# Design review: a nanobody against rare lipoprotein A

The target was rare lipoprotein A from Enterobacterales.

Target sequence: MSAPAAAASGRFVVQVGAVSDQTRAQQYQQRLSQQFSVPGRVIQNGAVWRIQLGPFASKAEASALQQRLQTEAQLQSFIASAQ

Starting nanobody, numbered sequentially along the chain: QVQLQESGGGLVQTGGSLRLSCKASGRTDDILRMAWSRQAPGKQREFVASIQFFNDSTYYSGSVKGRFTVSRDNAKETVYLQMNDLKPEDSAVYYCAAGDPSSIGPKPEDFPYWGRGTQVTVSS

Every structure and binding outcome here was computed from a model of the interface, not measured.

## CDR2 and the target's V16 strand

The first variant was F54I/G99Q. Binder F54 had rested on target Q15, V16, G17 and F78, while G99 in CDR3 had no steady contact. Per the model, the pair probably boosted affinity, and it became the baseline. I54 kept the same partners and Q99 stayed off the target. Binder Q52 and Y59 each lost hydrogen bonding to the target backbone, so the contacts did not explain the gain.

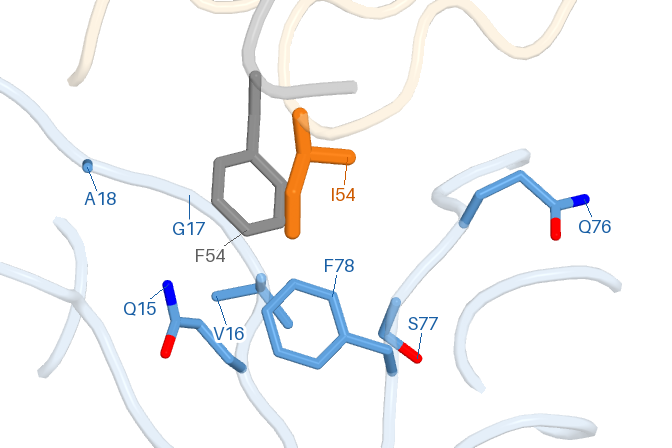
F54I beside target Q15, V16, G17 and F78, with the old side chain gray, the new one orange and target residues blue. Only one of the repeated predictions is pictured each time, with dashes for its possible hydrogen bonds; only those that persist from model to model count as bonds in the text.

## Around the target's Q74 loop and Y28 helix

Y59S/G105E changed binder Y59, which lay against target Q74, and G105, which grazed target A73. Predicted binding dropped sharply. Neither new residue held a steady contact, and binder P106 also left target Q74. Serine may have been too short to cover this loop, or glutamate may have disturbed CDR3.

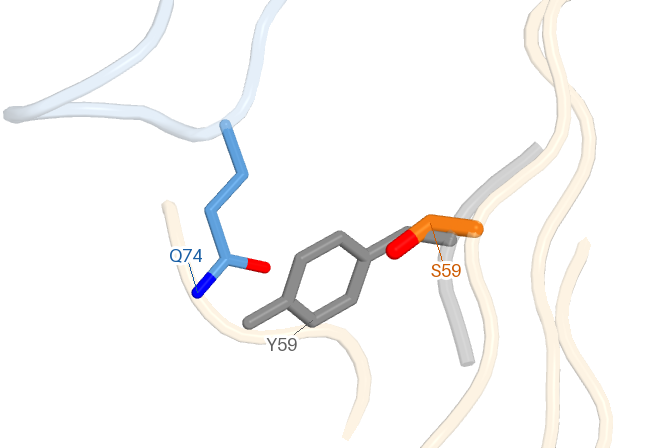
Y59S beside target Q74.

In R33Y/G105L, the same glycine changed along with binder R33, which had hydrogen-bonded to the backbone of target A73 and Q74. In a word, the prediction was worse, and by a wide margin. The model found no reliable binding pose. Tyrosine cannot reproduce arginine's array of hydrogen-bond donors, a plausible cause, although leucine could also have contributed.

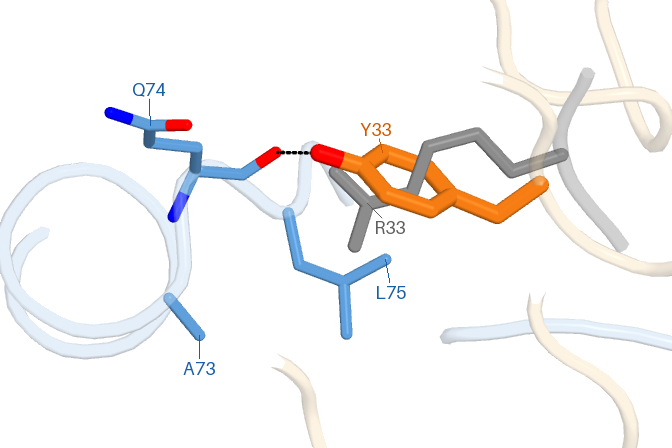
R33Y beside target A73, Q74 and L75.

L32F/Q52N altered binder L32, which sat on target V19 and Y28, and Q52, which touched target L75 and Q76 and bonded to the latter's backbone. This variant was predicted to bind more loosely than the baseline. The pose shifted, with F32 keeping only target Y28 and N52 only L75. New CDR2 contacts apparently failed to offset CDR1's lost hold on target S20 and D21.

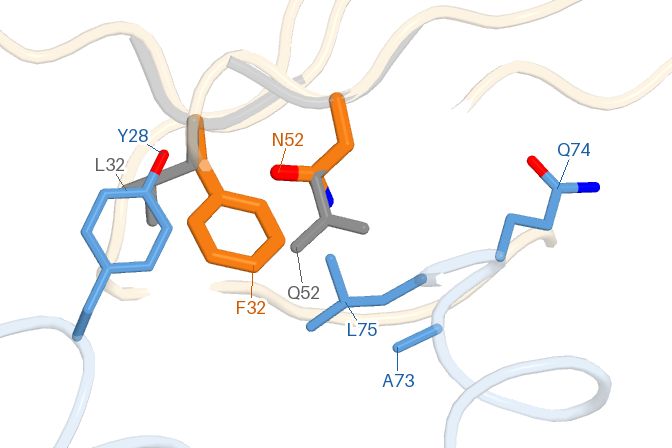
L32F/Q52N near target Y28, Q74 and L75, with the old binder laid onto the new pose.

R33Y/I104T replaced the backbone-binding arginine together with binder I104, which nestled among target Y28, R31 and L32. With these installed, the nanobody was expected to be a far inferior binder. No dependable pose emerged. The recurrence pointed toward R33Y, though a smaller, polar threonine might also have suited the helix poorly.

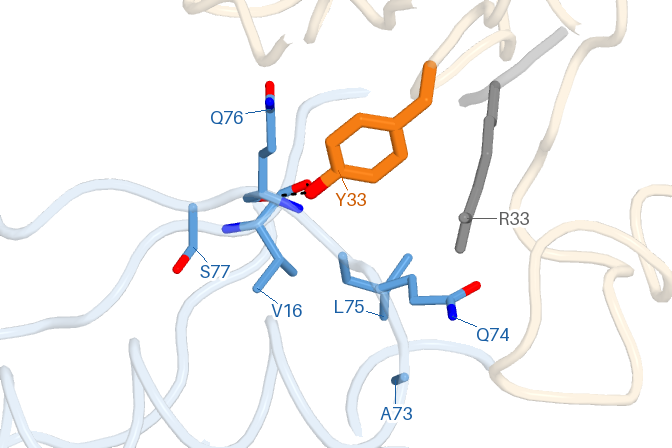
R33Y with target V16 and the stretch from A73 to S77.

Before R27E/Y59R, binder R27 formed a salt bridge with target D21 but sat near the like charge of target R24, and Y59 leaned on target Q74. With both mutations in place, the binder roughly matched the baseline in the model, and neither was kept. E27 paired with target R24, and R59 hydrogen-bonded to Q74. This looked like an even trade of interactions, though opposing effects could have cancelled.

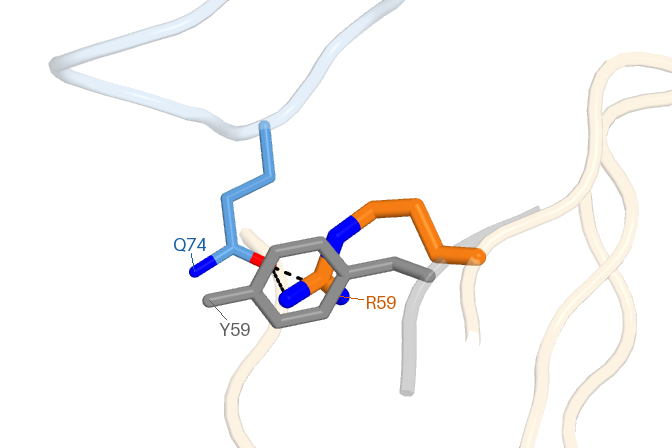
Y59R beside target Q74.

## CDR3 along the target's R24–Q35 helix

P101A/S103G trimmed binder P101, which contacted target R24 and Y28, and S103, which only brushed Y28. According to the model, this probably lowered affinity. A101 retained only Y28, and G103 skimmed target Y28 and R31. CDR1 also lost contacts with target S20 and D21, suggesting that the effect spread beyond CDR3.

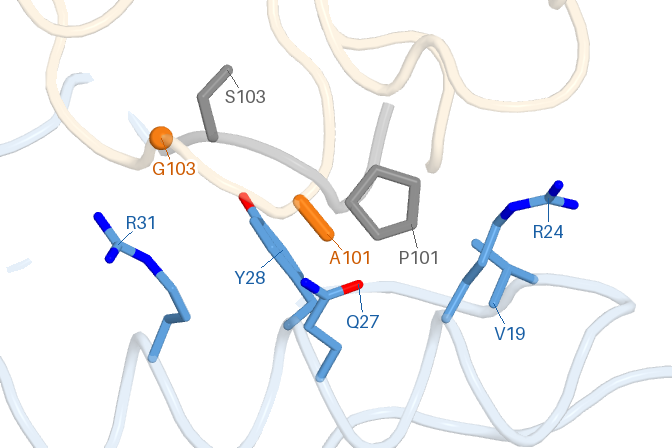
P101A/S103G near target R24, Q27, Y28 and R31.

L32V/I104L reshaped binder L32, on target V19 and Y28, and binder I104, on target Y28, R31 and L32. Computed binding fell steeply. V32 no longer reached target V19, and L104 lost Y28. Both changes preserved hydrophobicity, so side-chain length or branching probably mattered at one or both sites.

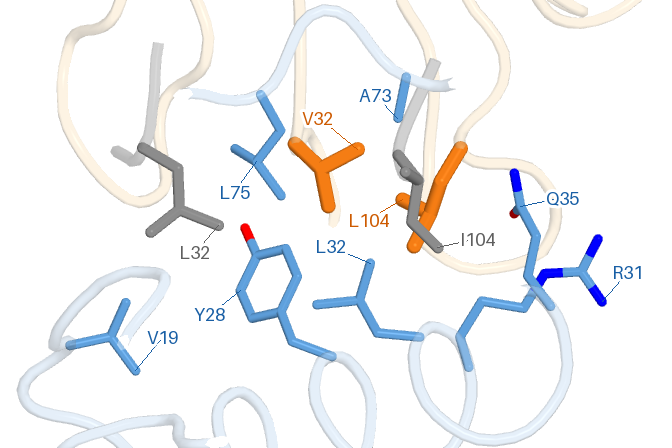
L32V/I104L among target V19, Y28, R31 and L32.

Y59D/I104P removed the binder's tyrosine from target Q74 and its isoleucine from the same helix patch. The predicted verdict, in a word, was worse. P104 kept isoleucine's partners, but D59 made no steady contact, and binder R33 lost its bond to target A73. As with serine, a short residue at 59 may have loosened the hold on the loop, though proline could also have strained CDR3.

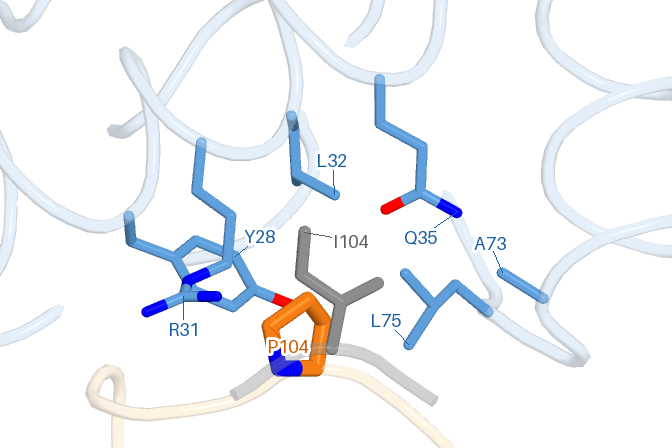
I104P beside target Y28, R31, L32 and Q35.

Q52N/I104L combined mutations at binder Q52, which lay on target L75 and Q76, and I104, on target Y28, R31 and L32. As for affinity, the model had it binding far more loosely. The pose moved, N52 kept only target L75, and L104 exchanged target Y28 for Q35. Leucine had now missed Y28 with two different partner mutations, which suggested that isoleucine's shape fitted better.

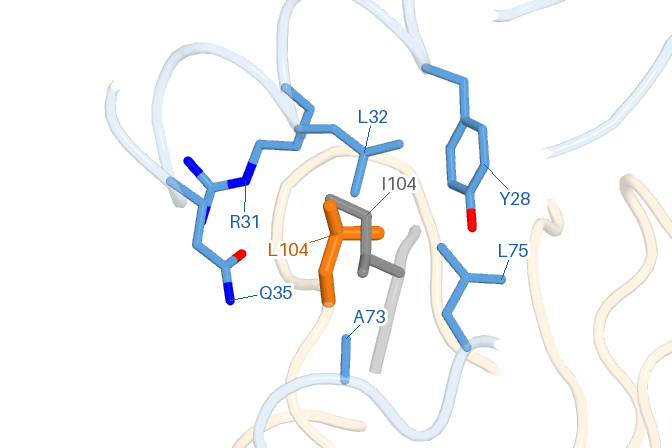
I104L beside target Y28, R31, L32 and Q35.

## CDR1 between helix and loop

R33W/S102E changed binder R33, bonded to the backbone of target A73 and Q74, and S102, at the fringe of target R31. With these installed, the design was predicted to be a much poorer binder. It could not be placed confidently on the target. Tryptophan probably could not replace arginine's bonds, and any attraction between glutamate and target R31 evidently did not compensate.

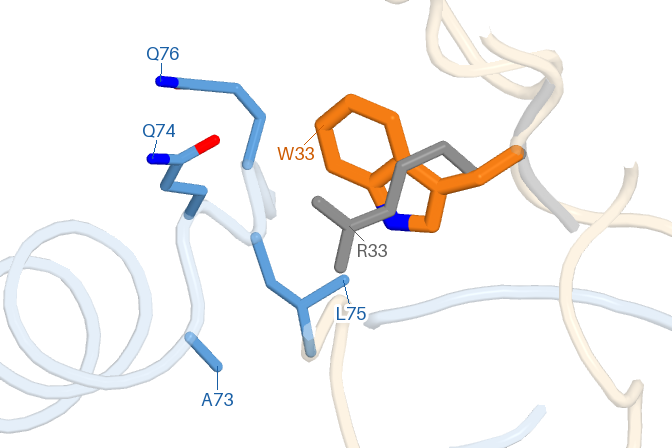
R33W near target A73 to Q76, with the variant laid onto the earlier design's pose.

L32F/S103N replaced binder L32, against target V19 and Y28, and S103, in glancing contact with Y28. With these in place, the binder outperformed the baseline in the model, and both were carried forward. In a shifted pose, F32 spanned target Y28 and L75, while N103 just reached Q35. The backbones of binder D29 and I31 gained hydrogen bonds to target R24 and Y28 respectively, and binder R27 left both D21 and R24.

A ring bridging helix and loop may have helped. However, F32 had not reached L75 in the lower-ranked L32F/Q52N, so any benefit seemed to depend on its neighbors.

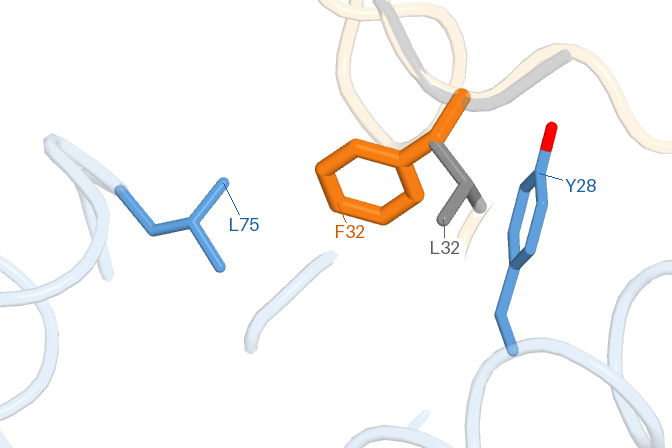
L32F with target Y28 and L75, the old binder laid onto the new pose.

## The target's Q74 loop and neighboring strands

S50Y/Y59L changed binder S50, which grazed target Q74, and Y59, which now lay on target Q74 and Q76 and bonded to the Q74 backbone. Per the model, affinity probably fell greatly. Y50 remained marginal, L59 kept only packing against Q74, and binder R33 lost its bond to that residue. Leucine's lack of a hydrogen-bonding group was a likely factor, though bulk at 50 could not be excluded.

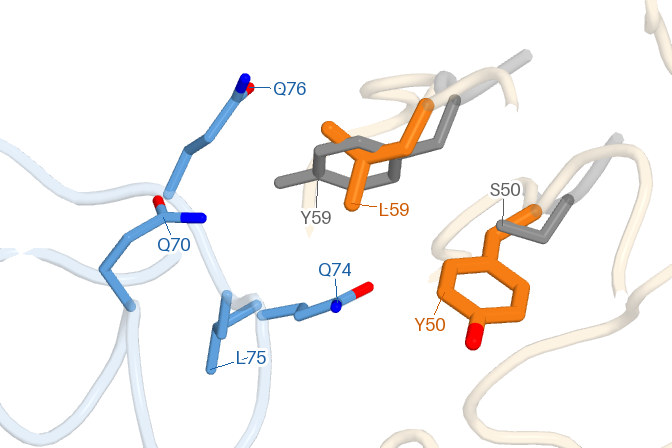
S50Y/Y59L near target Q70, Q74, L75 and Q76.

R33S/N103T shortened the binder arginine that held the backbone of target A73 and Q74, and altered N103, which scarcely met target Q35. Expected binding dropped heavily, and the model settled on no trustworthy pose. Small and aromatic replacements at 33 had now fared alike, implicating the loss of arginine more than crowding.

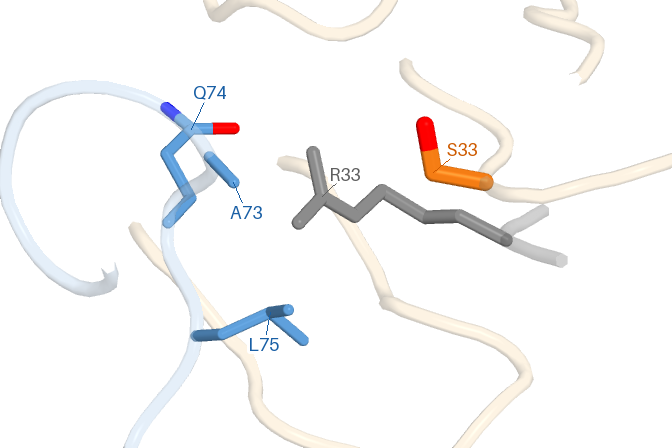
R33S beside target A73, Q74 and L75.

Ahead of I54M/Y59H, binder I54 touched target V16, Y28 and I51 and paired backbone to backbone with A18, while Y59 held the target's Q74 loop. Put briefly, the prediction was much worse. M54 kept those contacts and added target L32 and L75, yet binder H59, Q52 and N55 all lost bonds to the loop backbone. The added hydrophobic contact apparently did not make up for them.

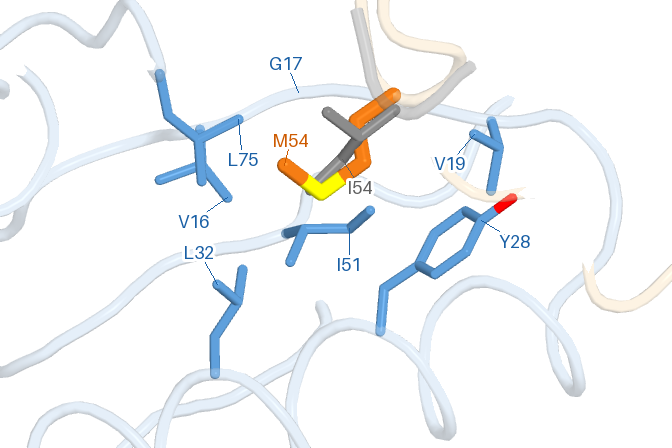
I54M among target V16, Y28, L32, I51 and L75.

## CDR1 and CDR3 on the target's helices

I31G/I104V changed binder I31, whose backbone bonded to target Y28, and I104, which touched target L32 and bonded through its backbone to Q35. This pair was modelled as binding far more loosely. G31 kept its bond and V104 its packing, but the Q35 bond disappeared, as did bonds from binder R33 and Y59 to target Q74. A more flexible CDR1 or a smaller residue at 104 may have unsettled the fit.

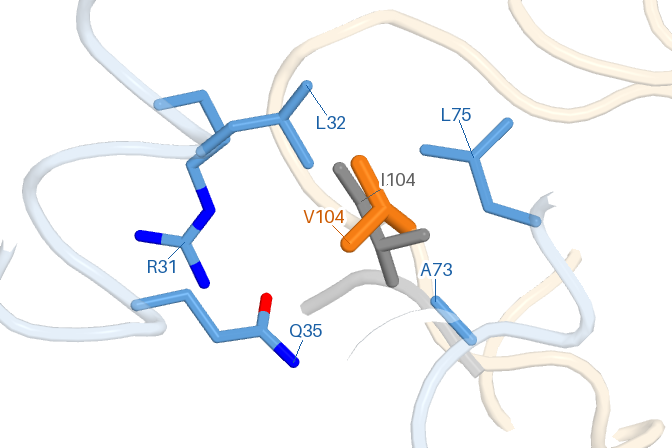
I104V beside target R31, L32 and Q35.

S102E/G105Y enlarged binder S102, which brushed target R31, and G105, which brushed target E72 and A73. With these installed, the binder was expected to prove greatly inferior. There was no credible pose to inspect. Every replacement of G105 had accompanied a large predicted loss, hinting at tight space or a need for glycine's flexibility, but S102E had also appeared in an earlier variant without a reliable pose.

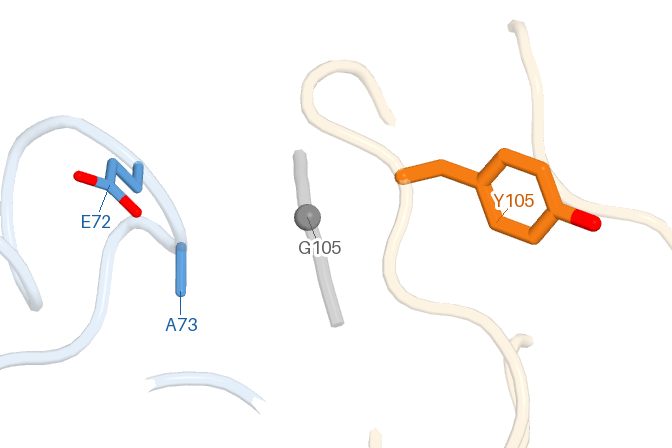
G105Y near target E72 and A73, with the variant laid onto the earlier design's pose.

Q52N/P101L altered binder Q52, which touched target L75 and bonded to the Q74 backbone, and P101, which rested on target Q27 and R31. With both in place, the binder was predicted to outperform the baseline, and it took over that role. L101 added target Y28, the backbones of L101 and S102 bonded to target R31, and binder I104 gained contact with R31 too. N52 only grazed target L75. Since Q52N had twice appeared in poorer variants, fuller coverage of the helix by leucine was the likelier explanation, although it was never tested alone.

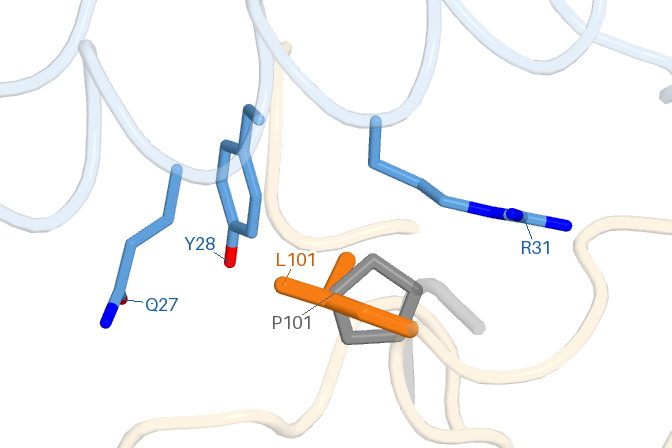
P101L beside target Q27, Y28 and R31.

D29E/F32W enlarged binder D29, which held target R24 by a salt bridge and a backbone hydrogen bond, and F32, which bridged target Y28 and L75. The model indicated a probable large loss of affinity. E29 only skimmed target R24 and Q27, W32 lost L75, and binder T28 lost its bond to R24. Charge and aromatic character were preserved, so the larger side chains probably upset the geometry at one or both sites.

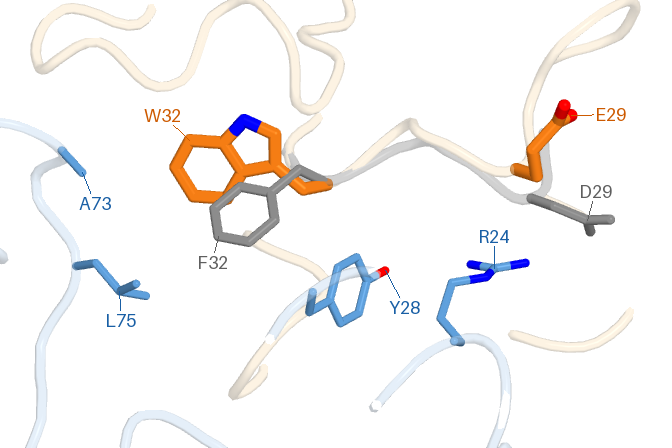
D29E/F32W near target R24, Y28, A73 and L75.

## The interface as a whole

The best design carried L32F/Q52N/F54I/G99Q/P101L/S103N. It had a confidently modelled interface and was predicted to bind far better than the start.

Final sequence: QVQLQESGGGLVQTGGSLRLSCKASGRTDDIFRMAWSRQAPGKQREFVASINFINDSTYYSGSVKGRFTVSRDNAKETVYLQMNDLKPEDSAVYYCAAQDLSNIGPKPEDFPYWGRGTQVTVSS

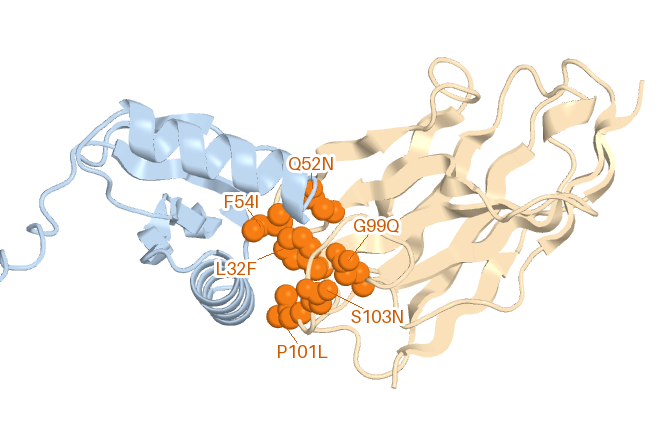
The whole final complex, with the target pale blue, the binder pale orange and side chains that differ from the start as orange spheres.

Mutations always came in pairs, so preferences at single positions remained inferences. Along the target's R24–Q35 helix, the predictions favored a short acid at binder 29 facing R24, leucine at 101 over Q27, Y28 and R31, and isoleucine at 104 against R31 and L32. They favored phenylalanine at binder 32 where it could bridge target Y28 and L75, and isoleucine at 54 against target V16, Y28 and I51.

Around the target's Q74 loop, they favored side chains able to reach and hydrogen-bond. Chief among these was binder R33, whose replacement always coincided with the loss of a reliable pose. Binder N55, S57 and Y59 supported it, and arginine was the only substitute at 59 seen without a predicted loss.

The predictions argued against replacing binder R33, I104 or G105, shortening Y59, placing glutamate at 29 or 102, and using valine or tryptophan at 32. Overall, they favored closely fitted hydrophobic side chains on the target's helix, provided that the arginine kept its hold on the backbone of target A73 and Q74.